# Designing an antibody against a methionine–tRNA ligase

The target is a methionine–tRNA ligase from the Patescibacteria group, possibly just one domain of this enzyme, which attaches methionine to its tRNA.

Target sequence: MISYEDFKKVDLKTATIEKAEAVEGSEKLVRLEINVGSEKRQIVAGVIKNYPPETLTGKQIIIVANLEPKKLMGLESQGMLLAVDSPDGPILLTPDKKVEDGAIIK

The site spans strands and loops, including the E24–L29 loop, the K70–M73 stretch and the D85–P90 turn. The binder is an antibody Fv that meets it mainly through the light chain.

Starting sequences: VH: EVQLQQSGAELVRPGALVKLSCKASGFSITELLIHWVKQRPEQGLEWIGWINLGKDRIIYDPRFRGKASITADTSSNTAYLQLSSLTSEDAAVYYCATNPYNSPESRAYWGQGTTLTVSA VL: DIQMTQSPSSLFASLGGKVTITCKASQDILRDLAWFQHKPGKGPRLLIHYGSFPAPGIPSRFSGSGSGRDYSFSISNLEPEDIATYYCLQDLAYETFGGGTKLEIK

Co-folded model of the target and the binder:
């Protein structure tokens, strides 16, 4: 079990995907430019199997906003989107109704 | 289900060219992602590349560019692997493998393999 | 390119026992890892995909786990038919097999 204080360390926010491009050499990776309200970021995610890049622009997602940056295939990823690990590949978590970008999740 | 039938064993000379085949049944090849894999006796499996005929895309491992050429023919429902400028290092068993688009499994279906022998 | 380091290269084990094989990736592969069984004269057999999901018809004594760069595969209640070489495969970008693990059962 974790404490509520431990949970509070994770900064969850809503974001909107503004641009999505497939990553060379991968049938899975997409480079996303996202709007987190107060800022814009790049993240790299392995969601193409269920979400072709052309279907992603405009979609809202939930991200971990305070994760240390990481490189994937030489591209910087400034956060992590939330998804269900399914046998069919990742399934995105999204707000049920449209919300402001950068909204706090608790 | 998908079944993959590969062409028979090949004996070729160094410097020659060979074309191996992988015939699919159960699905149209335009609905499949066909991979080619090399296996040498004392070495593991090596991925060569894949063809996604439905999206008109082919990707190769950089180590096989210039060596391998992957093609497909929808009328015969067959994928092909062409290997050029053969050397003893190309002698191996070659597999094709596939999954349908949006399949939950990665390469659930494999051909029986084709043995390629390169002799002087 | 993503390199896969598989350990050990060979194993000896007893019937009814348990073995564990590991694969370490040179970068985060987002759980995009499969495990295969390979016997001479036959094509490889998919056992586990997406890190931990069994392929159809695979007995529960085969299991996979891991995330990020570090993945494990285990076989419990070893049977004579489990004599084979086992491979991991990263499926994120330019697909790379591990070096393989030859399992022998006494």
């Amino acid at each position: 079990m974790i404490s509520y204080e431990d949970f509070k360390k994770v900064d969850l926010k809503t974001a909107t995907i503004e641009k999505a491009e497939a990553v060379e050499g991968s049938e899975k990776l997409v480079r996303l430019e996202i709007n987190v309200g107060s800022e814009k970021r790049q993240i790299v995610a392995g969601v193409i199997k269920n979400y072709p890049p052309e279907t992603l622009t405009g979609k809202q997602i939930i991200i971990v906003a305070n994760l240390e940056p990481k490189k994937l295939m030489g591209l910087e990823s400034q956060g992590m989107l939330l998804a269900v690990d399914s046998p069919d590949g990742p399934i995105l978590l999204t707000p049920d109704k449209k919300v402001e970008d950068g909204a706090i999740i608790k | 289900e998908v079944q993959l039938q590969q062409s028979g064993a090949e004996l070729v000379r160094p410097g020659a060219l060979v074309k191996l085949s992988c015939k699919a049944s159960g699905f149209s090849i335009t609905e499949l992602l066909i991979h080619w894999v090399k296996q040498r006796p004392e070495q593991g499996l090596e991925w060569i590349g894949w063809i996604n005929l439905g999206k008109d895309r082919i990707i190769y491992d950089p180590r096989f560019r210039g060596k391998a050429s992957i093609t497909a023919d929808t009328s015969s429902n067959t994928a092909y692997l062409q290997l050029s400028s053969l050397t003893s290092e190309d002698a191996a068993v070659y597999y094709c493998a596939t999954n349908p688009y949006n399949s939950p499994e990665s390469r659930a279906y494999w051909g029986q393999g084709t043995t390629l022998t390169v002799s002087a | 390119d993503i390199q896969m380091t598989q350990s050990p290269s060979s194993l000896f084990a007893s019937l009814g026992g348990k073995v564990t094989i590991t694969c370490k990736a040179s970068q985060d592969i987002l759980r995009d890892l499969a495990w295969f069984q390979h016997k001479p004269g036959k094509g490889p057999r998919l056992l586990i995909h997406y890190g931990s999901f069994p392929a159809p018809g695979i007995p529960s004594r085969f299991s996979g786990s891991g995330s990020g760069r570090d993945y494990s595969f285990s076989i419990s209640n070893l049977e004579p038919e489990d004599i084979a070489t086992y491979y991991c495969l990263q499926d994120l970008a330019y697909e790379t097999f591990g070096g393989g693990t030859k399992l022998e059962i006494k």

Nothing here has been made or tested in a lab, so all structures and binding effects are predictions.

Each step mutates the parent, the top-ranked design at that point. Antibody residues are labelled heavy-chain or light-chain and numbered sequentially along each chain, and unlabelled residues belong to the target.

1. Light-chain E95Y, in CDR-L3, ranks higher and becomes the parent. Neither side chain keeps a consistent hold on the target, and heavy-chain S103 loses its backbone hydrogen bond to K49. The contacts don't explain the gain, though removing a negative charge near E27 may help.

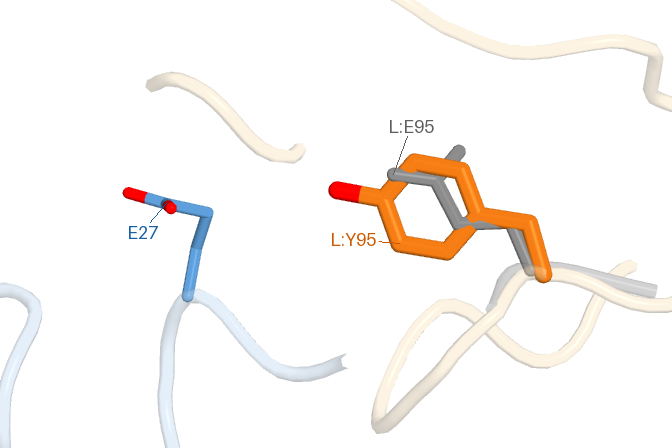
Light-chain E95Y near E27, with the old side chain in gray, the new one in orange and the target in blue. The close-ups each come from a single predicted structure, whose polar contacts are dashed; only those that persist from model to model count as bonds in the text.

2. Heavy-chain R107L (CDR-H3) and light-chain L33V (CDR-L1) together increase predicted affinity, and both carry forward. Neither position engages the target before or after. Elsewhere, heavy-chain P104 meets D88 and light-chain Y50 meets G89, while light-chain Y94 leaves E24. The effect is probably indirect, and neither mutation can be credited alone.

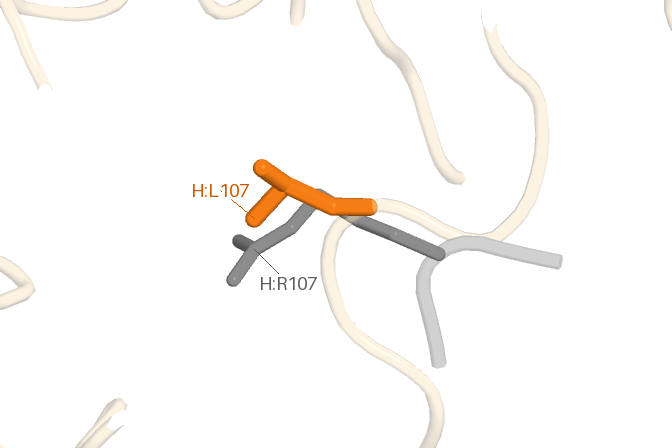
Heavy-chain R107L, with no target residue close enough to draw.

3. With light-chain D91S, in CDR-L3, computed binding goes down. Serine keeps the backbone hydrogen bond to K28, but its side chain offers a neutral hydrogen bond where aspartate made a salt bridge. The lysine seems to favor a charged partner.

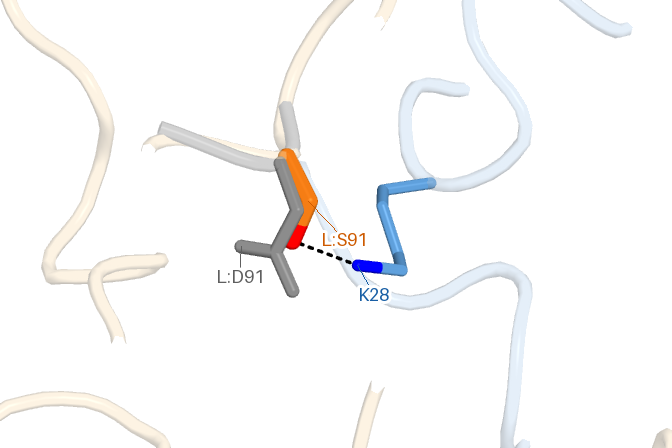
Light-chain D91S beside K28.

4. Light-chain R31E, in CDR-L1, ranks lower. Arginine lies against D85 and forms a salt bridge with it, whereas glutamate puts two negative charges close together. Attraction likely turns to repulsion. Light-chain D91 also loses its backbone hydrogen bond to K28.

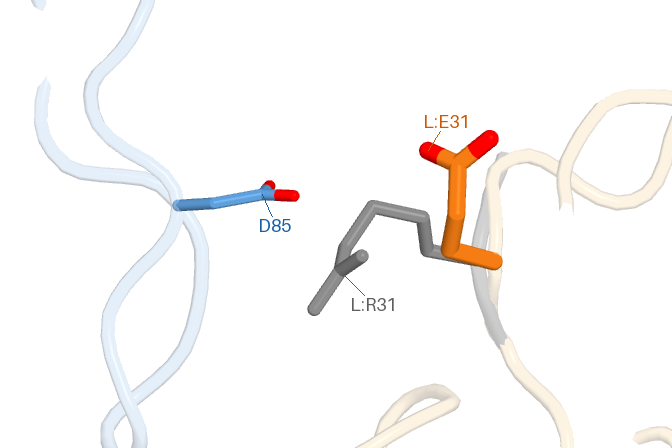
Light-chain R31E beside D85.

5. Predicted affinity decreases sharply with light-chain D91G. The backbone still bonds to K28, but the salt bridge is gone, and several other light-chain contacts loosen. Glycine lacks even serine's hydroxyl and makes a loop more flexible, which may explain the steeper fall.

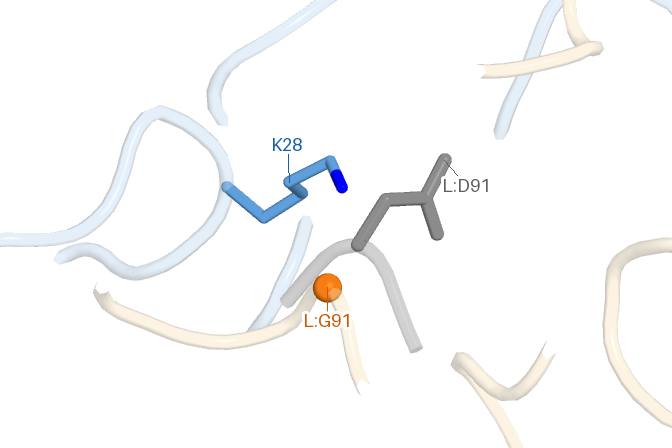
Light-chain D91G beside K28.

6. For light-chain Y50I, in CDR-L2, computed binding goes down. Tyrosine hydrogen-bonds to D85 and rests against D85, G89 and P90. Isoleucine, shorter and without a polar group, only grazes this turn, so it probably sacrifices both fit and bonding.

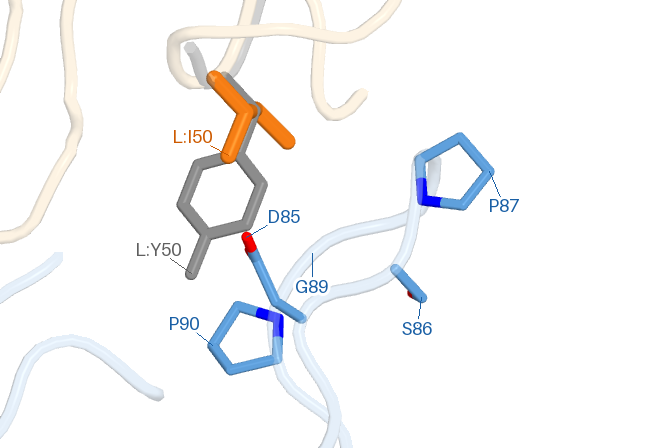
Light-chain Y50I with D85, S86, P87, G89 and P90.

7. Light-chain D32Y, in CDR-L1, increases predicted affinity and becomes the parent. Aspartate's salt bridge to K28 disappears, but tyrosine still leans on the lysine and reaches G46, hydrogen-bonding to its backbone. Light-chain Y95 now bonds to K28 too. The extra reach appears to outweigh the lost charge, perhaps because light-chain D91 still supplies one.

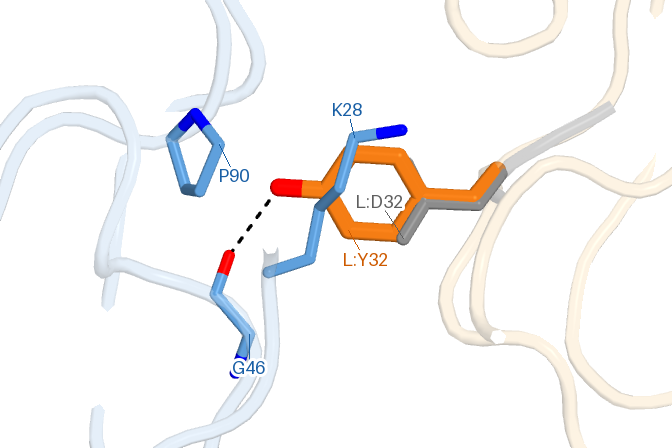
Light-chain D32Y with K28, G46 and P90.

8. The design with light-chain A93H, in CDR-L3, ranks lower. Alanine nestles against S26 and M73, while histidine touches G25 and M73 and bonds to the E24 backbone. Meanwhile, light-chain Y94 loses M73 and light-chain Y95 loses K28. The larger side chain may unsettle the loop enough to outweigh its new bond.

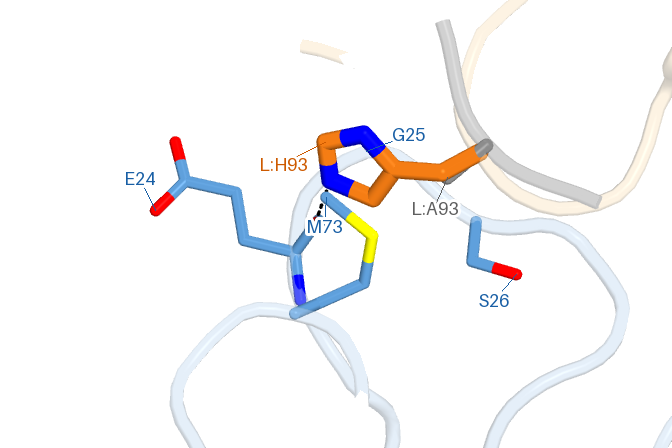
Light-chain A93H with E24, G25, S26 and M73.

9. Combining light-chain R31Y and Y50I sends computed binding far down. The new tyrosine finds no lasting contact, and isoleucine again only skims the turn, so D85 loses its salt bridge and its hydrogen bond. The drop exceeds that in step 6, on an earlier parent, suggesting that both partners matter.

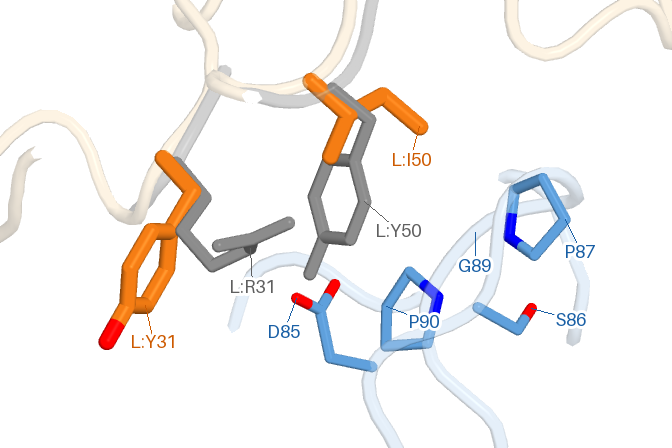
Light-chain R31Y and Y50I with D85, S86, P87, G89 and P90.

10. Light-chain Y32T with light-chain Y95D ranks much lower. Threonine still touches K28 but falls short of G46, and aspartate loses the hydrogen bond that tyrosine made to K28. The shorter reach and the added acid near E27 could each contribute.

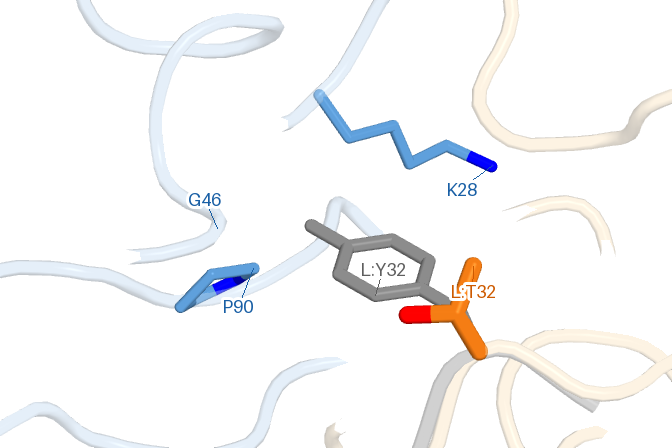
Light-chain Y32T with K28, G46 and P90.

11. Light-chain Y32D and Y95E restore two starting residues, and predicted affinity decreases steeply. Aspartate regains its salt bridge to K28 but gives up G46, while glutamate makes no persistent contact. This agrees with steps 1 and 7, and shows that another salt bridge need not be an improvement.

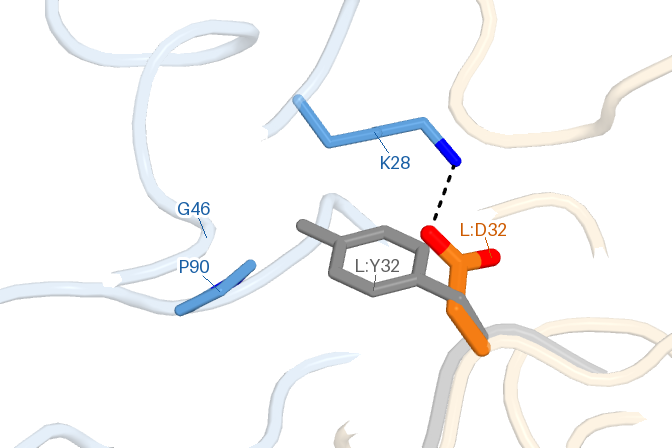
Light-chain Y32D with K28, G46 and P90.

12. Heavy-chain L33V, in CDR-H1, leaves computed binding about the same, and the parent stays. Leucine has no regular contact with the target and valine merely brushes E27, so there is probably little at stake in this swap.

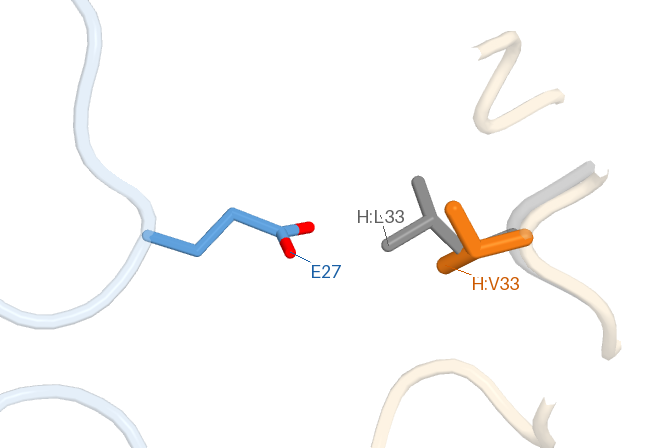
Heavy-chain L33V near E27.

13. Light-chain Y50H ranks lower. Histidine preserves the hydrogen bond to D85 but loses the snug fit against D85, G89 and P90. Taken with isoleucine's result, this suggests that the bond alone is not enough and the larger ring's surface matters.

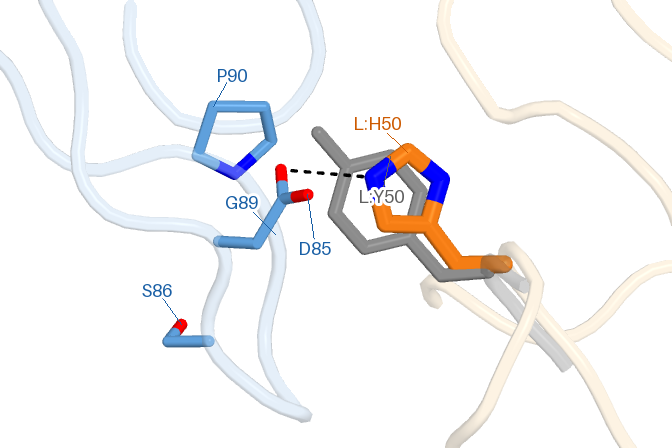
Light-chain Y50H with D85, S86, G89 and P90.

14. Predicted affinity decreases with light-chain L92F, in CDR-L3. Phenylalanine keeps leucine's backbone bond to S26 and its contact with L29, and also reaches M73. However, light-chain I2 and Q27 both lose hold of M73, and light-chain A93 leaves S26. The ring may crowd out its neighbors.

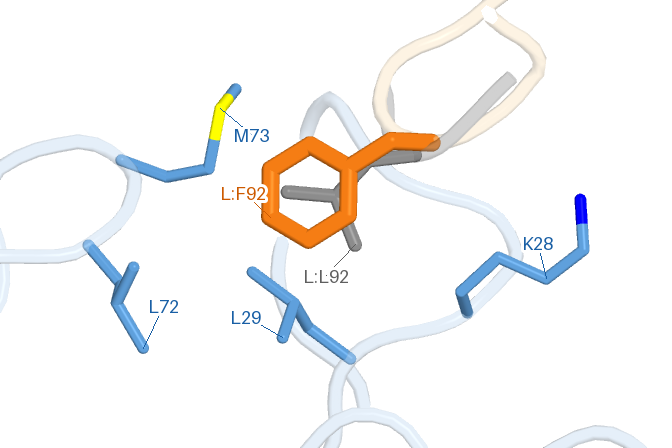
Light-chain L92F with K28, L29, L72 and M73.

15. Light-chain Y95N ranks about level with the parent, which is kept. Asparagine gives up the hydrogen bond to K28 at no clear cost. That bond looks dispensable, and the gain in step 1 may owe more to removing the acid than to adding a ring.

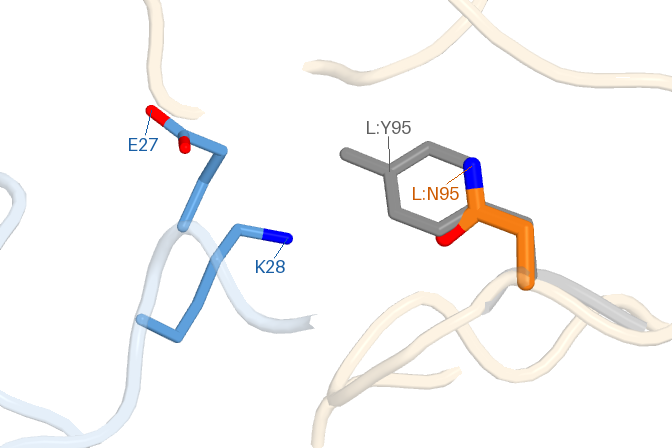
Light-chain Y95N near E27 and K28.

16. With light-chain Y32Q and Y94F together, computed binding goes down a long way. Glutamine touches and hydrogen-bonds to K28 but misses G46, and light-chain Y95 loses its bond to K28. In CDR-L3, phenylalanine preserves tyrosine's backbone bond to G25 and its fit against G25 and M73. Losing G46 is the likelier cause, though neither mutation is tried alone.

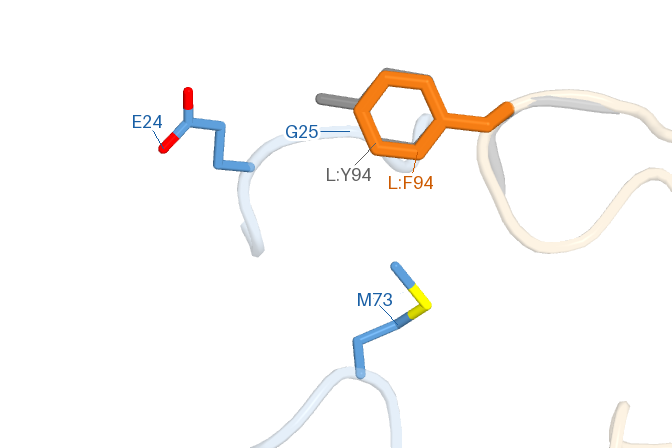
Light-chain Y94F with E24, G25 and M73.

17. Light-chain F53V, in CDR-L2, ranks lower. Phenylalanine covers D85, S86 and P87, whereas valine reaches only P87. Light-chain Y50 also loses its close fit to D85 and P90, so the larger ring may both cover the turn and brace its neighbor.

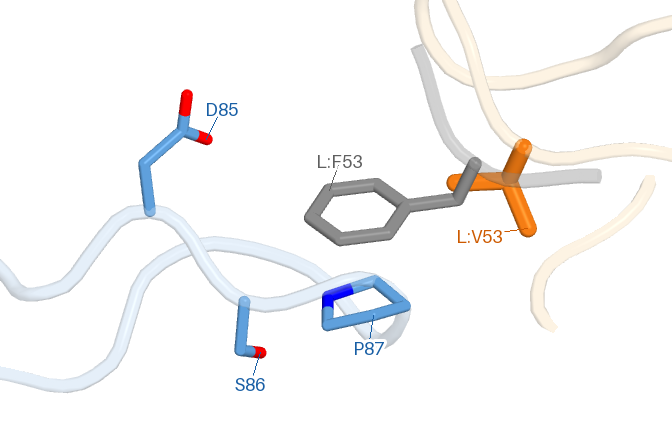
Light-chain F53V with D85, S86 and P87.

18. Pairing light-chain Y50K with light-chain D91N greatly decreases predicted affinity. Lysine forms a salt bridge with D85 but lacks tyrosine's contact with G89 and P90. Asparagine keeps the backbone bond to K28 and loses the salt bridge, while light-chain Y32 slips off G46. Earlier results at both positions suggest that either mutation could hurt.

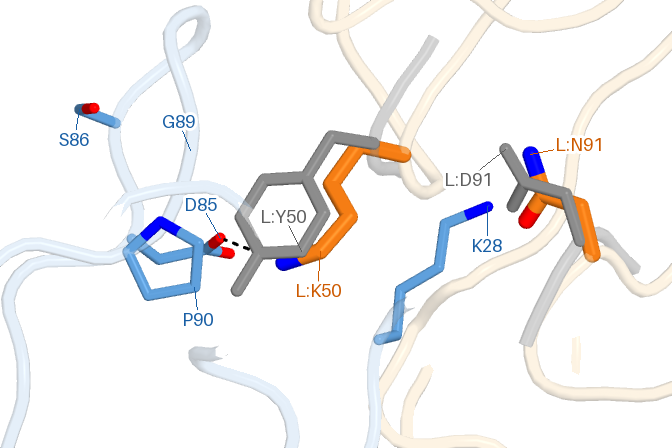
Light-chain Y50K and D91N with K28, D85, S86, G89 and P90.

The best design overall comes from step 7 and carries heavy-chain R107L with light-chain D32Y, L33V and E95Y. It ranks far higher than the start, and its interface is predicted with confidence.

Final sequences: VH: EVQLQQSGAELVRPGALVKLSCKASGFSITELLIHWVKQRPEQGLEWIGWINLGKDRIIYDPRFRGKASITADTSSNTAYLQLSSLTSEDAAVYYCATNPYNSPESLAYWGQGTTLTVSA VL: DIQMTQSPSSLFASLGGKVTITCKASQDILRYVAWFQHKPGKGPRLLIHYGSFPAPGIPSRFSGSGSGRDYSFSISNLEPEDIATYYCLQDLAYYTFGGGTKLEIK

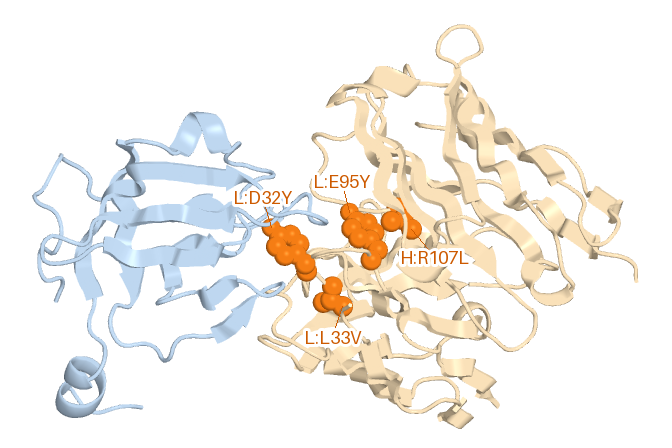
The final complex, with the target in pale blue, the antibody in pale orange and the mutated side chains as orange spheres.

So what does this target want? Around K28, the predictions favor an aspartate at light-chain 91 for the salt bridge, and a tyrosine at light-chain 32 that lies against the lysine and reaches the G46 backbone. At the D85–P90 turn, they favor a positive arginine at light-chain 31, a tyrosine at light-chain 50 for both bonding and surface contact, and a broad phenylalanine at light-chain 53.

Near G25, S26 and M73, the modelled fit favors leucine at light-chain 92 and a small alanine at light-chain 93, while light-chain Y94 contributes a backbone bond. At light-chain 95, neutral tyrosine and asparagine do about equally well. The predictions argue against acids at light-chain 31 or 95, removing the charge at light-chain 91, shrinking the rings at light-chain 32, 50 or 53, and adding bulk at light-chain 92 or 93.